Designing a nanobody against FabZ

The target is FabZ from Bacillota, the 3-hydroxyacyl-[acyl-carrier-protein] dehydratase of bacterial fatty acid synthesis. The site is a stretch of beta strands and adjoining loops, where hydrophobic side chains lie among polar and charged ones.

Target sequence: MLDSNQIKDILPHRQPMSMIDRVLEIKEGEYAIGLKNISVADPIFNGHFPDFHIYPGVLLVESMAQVGAVAILSTEEYKGKYAYFAGIEKAKFKKPVRPGDQLIIESKLIKMRHGLGYAEATCKVDDKIVASAKLSFVIADKLA

Starting nanobody: EVQLVESGGGLVQAGGSLRLSCVASGISGSLNGAAWYRQPPGNERDWVATIAAGFPLYADSVKGRFTVSRDNAKNTLYLQMNSLEPEDTATYYCWDFFSDIWGQGTLVTVSS

Nothing here is measured in a lab: the structures are predicted, and each effect is judged by how the model rates the interface. Numbering is sequential along each chain, with no antibody scheme.

At the outset, the nanobody's CDR2 lies against target Y84, A86, L116 and V138, its CDR3 covers target K111, R113 and Y118, and its framework Y37 and W47 hold target H114. Each candidate changes the parent sequence, meaning the best nanobody so far, and is compared with it.

The first candidate changes G to N at position 33 in CDR1 and A to V at position 52 in CDR2. The glycine grazes target L116, and the alanine rests against it. The candidate scores below the parent. The model cannot place it confidently, perhaps because branched valine crowds the surface, though either change could be responsible.

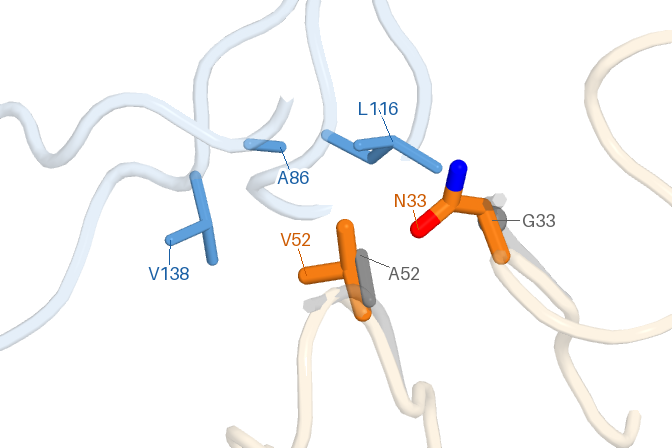
G to N at position 33 and A to V at position 52 near target A86, L116 and V138, with old side chains gray, new ones orange and target residues blue. The close-ups each come from a single predicted structure, whose polar contacts are dashed; the discussion ignores those that don't recur across predictions.

Next come N to W at position 32 in CDR1 and A to W at position 53 in CDR2. Both original residues meet target A86, the asparagine only lightly. This pair ranks lower and has no reliable pose. Two indole rings may be too much bulk here.

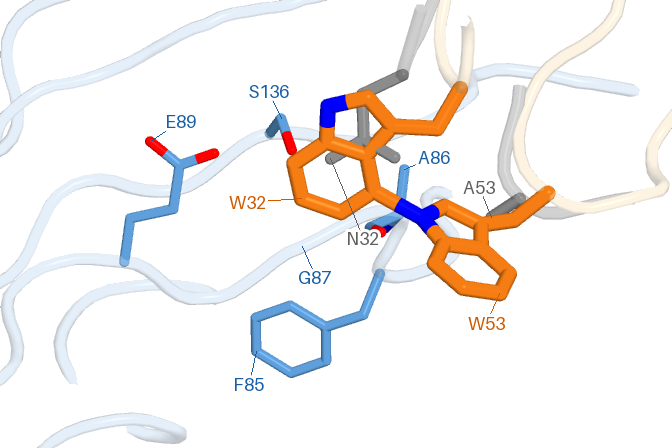
N to W at position 32 and A to W at position 53, near target F85, A86 and E89.

In CDR3, a candidate changes F to K at position 97 and F to N at position 98. Binder F97 lies against target K111, L116, G117 and Y118, with a backbone hydrogen bond to K111, while F98 contacts target Y118 and S136. The result is a predicted loss, with placement uncertain. Polar side chains probably cover this patch poorly, and lysine adds positive charge near target K111.

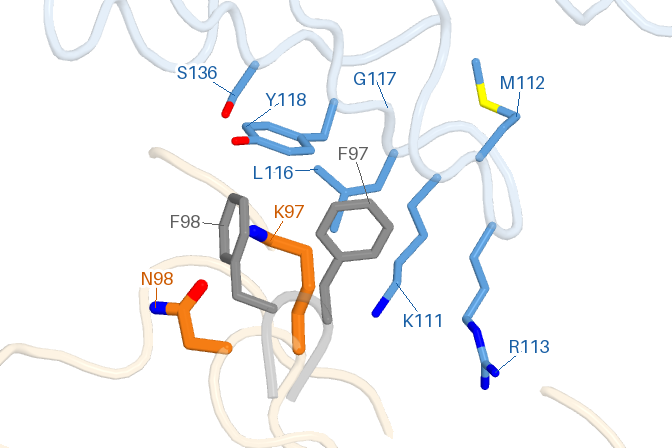
F to K at position 97 and F to N at position 98, near target K111, L116 and Y118.

Binder W95 leans on target R113, and binder D100 forms a salt bridge with it. Changing W to Q at position 95 and D to E at position 100, both in CDR3, is predicted to be tolerated, and the parent stays. Glutamine only brushes the arginine, but the longer glutamate bridges to both target K111 and R113, and binder F97 now also meets R113. These effects may cancel.

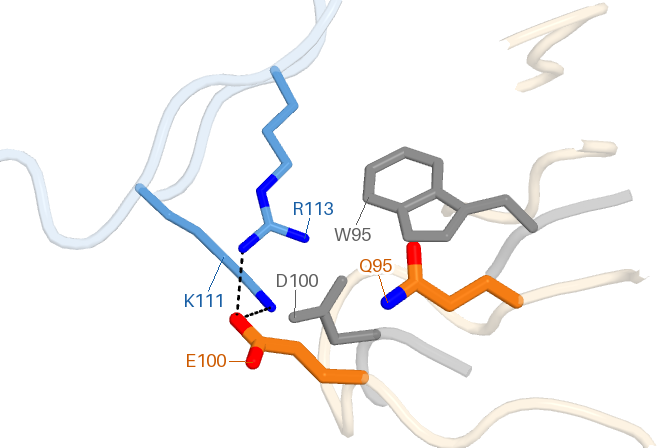
W to Q at position 95 and D to E at position 100, with target K111 and R113.

Another candidate pairs A to I at position 53, against target A86, with F to Q at position 97, on the patch around target L116 and Y118. By the model it is less likely to bind, and its pose is unresolved. Crowding at the first position or lost hydrophobic contact at the second could explain that.

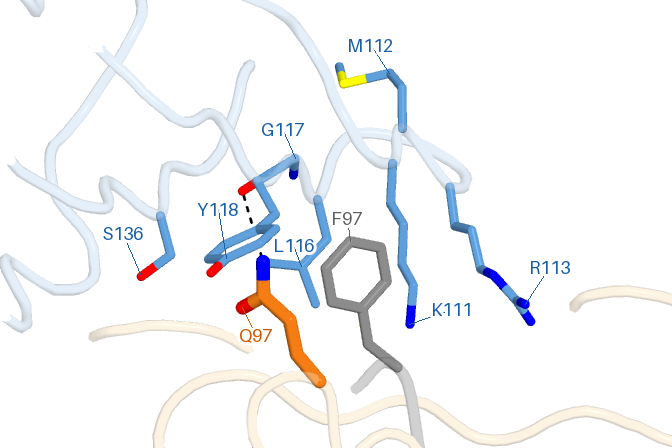
F to Q at position 97, near target K111, L116 and Y118.

The next changes are A to T at position 34 in CDR1 and L to V at position 57 in CDR2. The alanine skims target L116, and the leucine sits on target G115, V138 and A140. The candidate ranks about level and is not kept. Threonine still skims L116, valine only just reaches target V138, I139 and A140, and binder A52 loosens from L116. Some slack here seems acceptable.

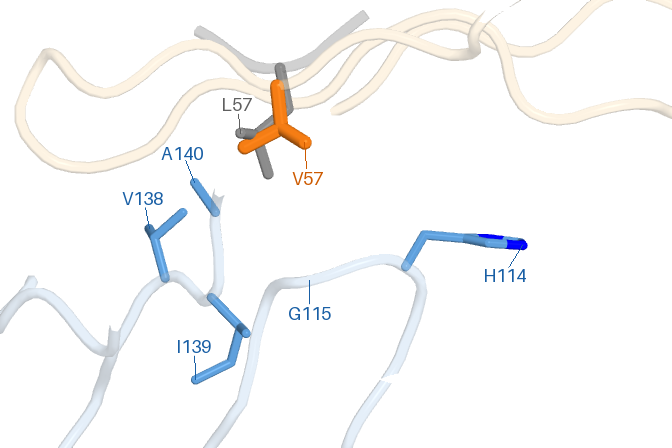
L to V at position 57, near target G115, V138 and A140.

Then N to K at position 32 is combined with F to L at position 97, replacing the asparagine beside target A86 and the ring over target L116 and Y118. This scores above the parent sequence and replaces it. Binder K32 makes a salt bridge with target E89, and L97 keeps the ring's packing partners, though not the backbone hydrogen bond. Binder W95 and D100 gain contact with target K111, and F98 with target K134, while binder A52 and L57 ease off target L116 and G115, respectively. The new charge pair, a better seated CDR3 or both may account for the gain.

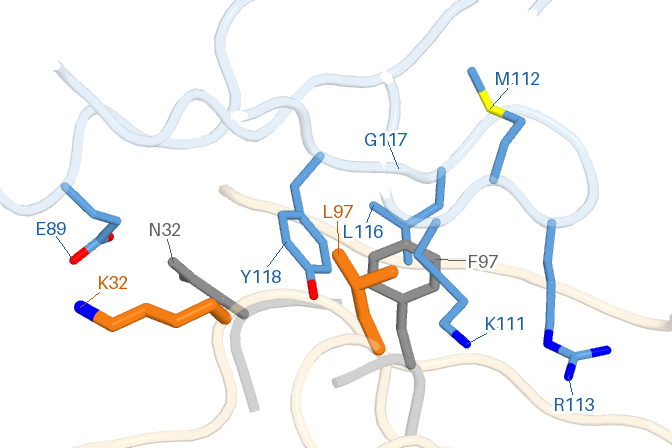
N to K at position 32 and F to L at position 97, near target E89, K111 and Y118.

From this parent come K to Y at position 32, which bridges to target E89, and F to D at position 55, a CDR2 ring touching target Y84, V138 and L143. The predicted loss is large, and no dependable pose emerges. Tyrosine cannot make the salt bridge, and aspartate brings charge to a hydrophobic patch, so both plausibly contribute.

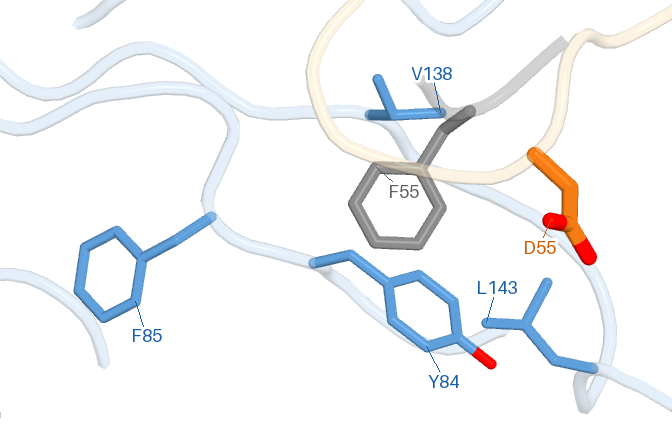
F to D at position 55, laid onto the parent's pose near target Y84, V138 and L143.

Binder L97 and F98 share target Y118, with the leucine also on target L116 and the ring on target K134 and S136. Changing L to T at position 97 and F to Y at position 98 ranks far lower, leaving the placement unclear. Threonine may offer too little hydrophobic surface, or the tyrosine hydroxyl may fit poorly.

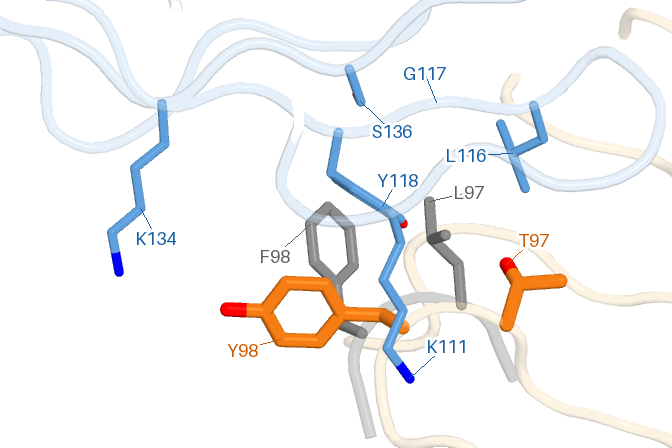
L to T at position 97 and F to Y at position 98, near target L116, Y118 and K134.

In CDR2, a candidate changes I to V at position 51, which has no consistent target contact, and A to F at position 52, which lightly touches target A86, L116 and V138. It scores far below the parent, without a trustworthy pose. A ring probably lacks room at 52, although the valine could also disturb the loop's support.

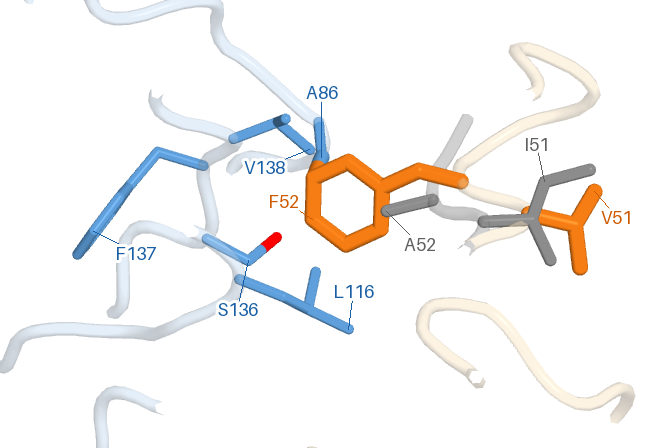
I to V at position 51 and A to F at position 52, near target A86, L116 and V138.

Next are A to H at position 34, beside target L116, and F to P at position 98, against target Y118, K134 and S136. The pair is predicted to be severely damaging, and the model settles on no clear complex. Proline removes the aromatic ring and constrains the backbone, while histidine may crowd its neighbors.

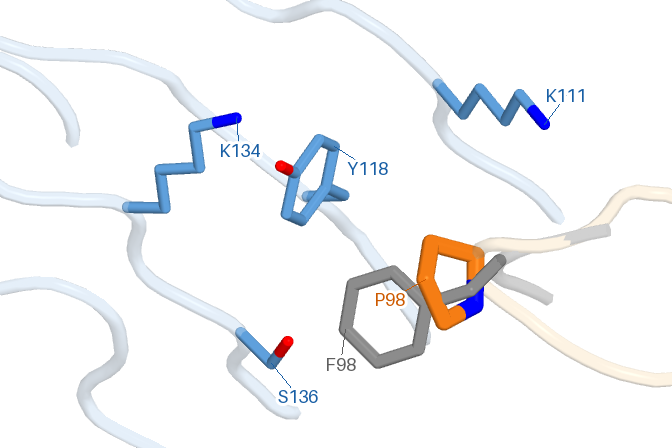
F to P at position 98, near target Y118, K134 and S136.

Another candidate changes S to G at position 28, a CDR1 residue with no lasting target contact, and F to Y at position 55, on target Y84, V138 and L143. It scores about the same, so the parent remains. Tyrosine keeps the same partners, suggesting that this patch accepts a hydroxyl when the ring is retained.

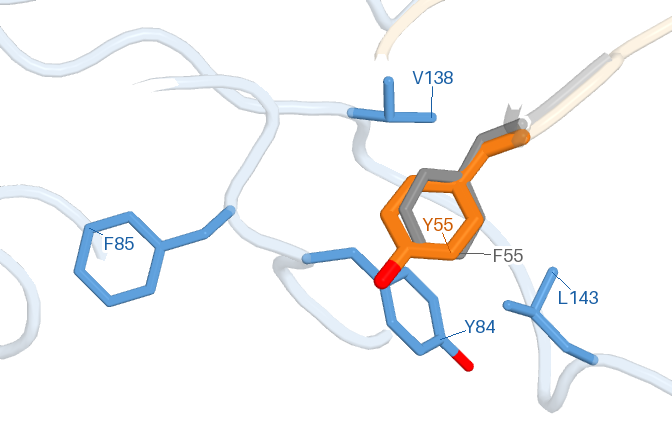
F to Y at position 55, near target Y84, V138 and L143.

Back in CDR3, L to Y at position 97 and F to Q at position 98 replace the hydrophobic pair around target Y118. By the model, this candidate is much less likely to bind, and its contacts cannot be read reliably. Since position 97 has already accommodated phenylalanine, the likelier causes are the added hydroxyl there or the missing ring at 98.

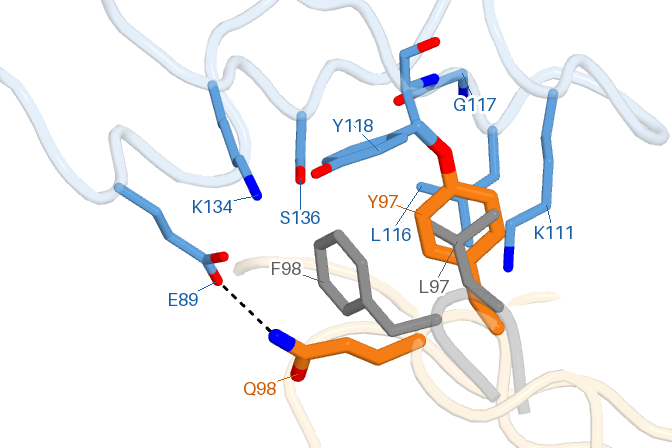
L to Y at position 97 and F to Q at position 98, near target K111, Y118 and K134.

Binder A52 sits close to target A86, L116 and V138, and binder F98 lies along target Y118, K134 and S136. Changing A to W at position 52 and F to M at position 98 gives a large predicted loss and no convincing pose. Bulk at 52 is again suspect, and flexible methionine may be a poor substitute for a flat ring.

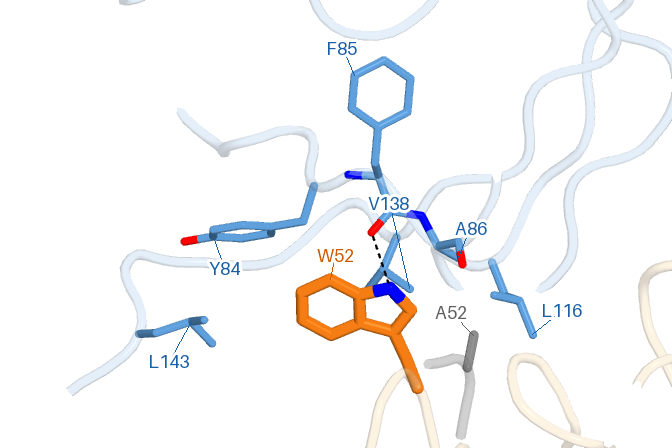
A to W at position 52, near target A86, L116 and V138.

The next candidate changes G to D at position 33, which grazes target L116, and P to E at position 56 in CDR2, which has no steady partner on the target. It ranks higher and becomes the parent sequence. Binder D33 packs against L116 and hydrogen bonds to target S136, while E56 still makes no stable contact. Binder W95 also gains target L116, and framework W102 gains target R113. The hydrogen bond is an appealing explanation, but removing proline could also help CDR2 settle.

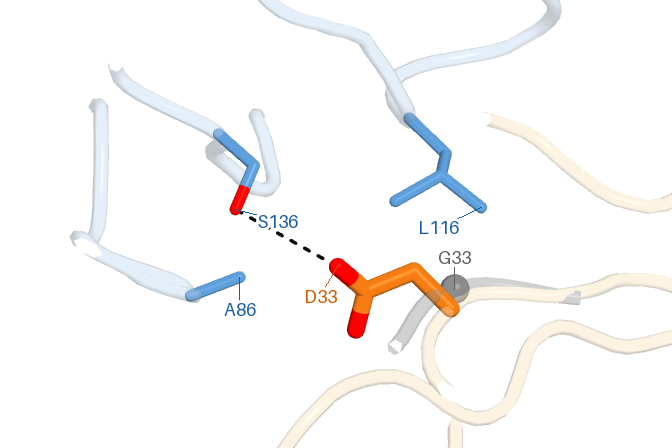
G to D at position 33, with target A86, L116 and S136.

On that background come A to G at position 53, which rests on target A86, and F to Y at position 55, which touches target Y84, V138 and L143. The predicted gain is large, and both changes are kept. Glycine only brushes A86, and tyrosine holds Y84 and L143 but no longer packs against V138, so the contacts do not explain the result. Glycine may let the loop adjust, given that this tyrosine brought no gain earlier, but that candidate had a different parent and partner change.

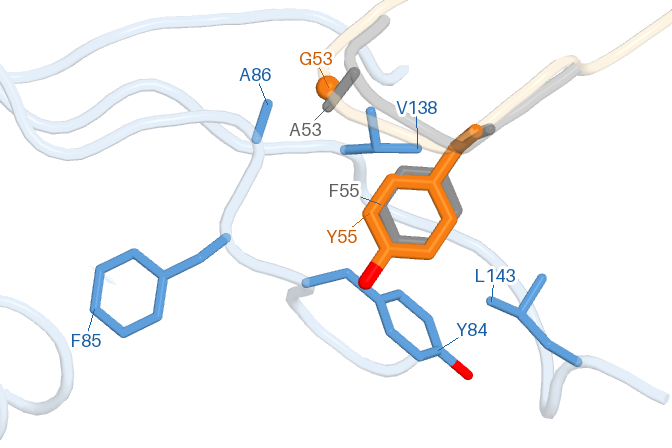
A to G at position 53 and F to Y at position 55, near target Y84, A86 and L143.

That candidate is the best overall. It carries K32, D33, G53, Y55, E56 and L97, ranks far higher than the start, and has a confidently predicted interface.

Final nanobody: EVQLVESGGGLVQAGGSLRLSCVASGISGSLKDAAWYRQPPGNERDWVATIAGGYELYADSVKGRFTVSRDNAKNTLYLQMNSLEPEDTATYYCWDLFSDIWGQGTLVTVSS

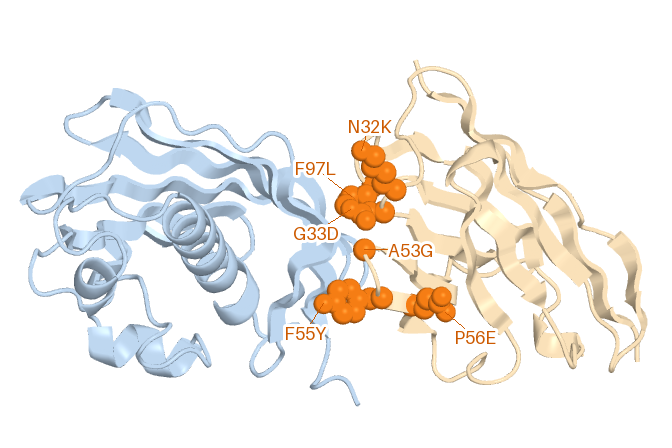
The whole final complex, with the target pale blue, the nanobody pale orange and side chains that differ from the start as orange spheres.

The predictions favor a binder that lays hydrophobic side chains across these strands, with polar partners alongside. In CDR3, that means leucine or phenylalanine at 97 over target L116 and Y118, phenylalanine at 98, and an acidic residue at 100 for target K111 and R113. Binder W95 and W102 add packing around that basic pair, although glutamine at 95 is tolerated alongside glutamate at 100. CDR2 suits an aromatic ring at 55 against target Y84 and L143, small residues at 52 and 53, and leucine or valine at 57 near target V138. Binder Y37 and W47 on target H114, and T50 on target L116, are present in both the starting and final interfaces but are never varied.

In CDR1, the favored design has aspartate at 33 for target S136 and lysine at 32, though the lysine's salt bridge is not among the final contacts. The predictions argue against bulk at 52 or 53, charge at 55, polar side chains at 97 and replacing F98. Because every change comes paired with another, each of these single-position preferences remains an inference.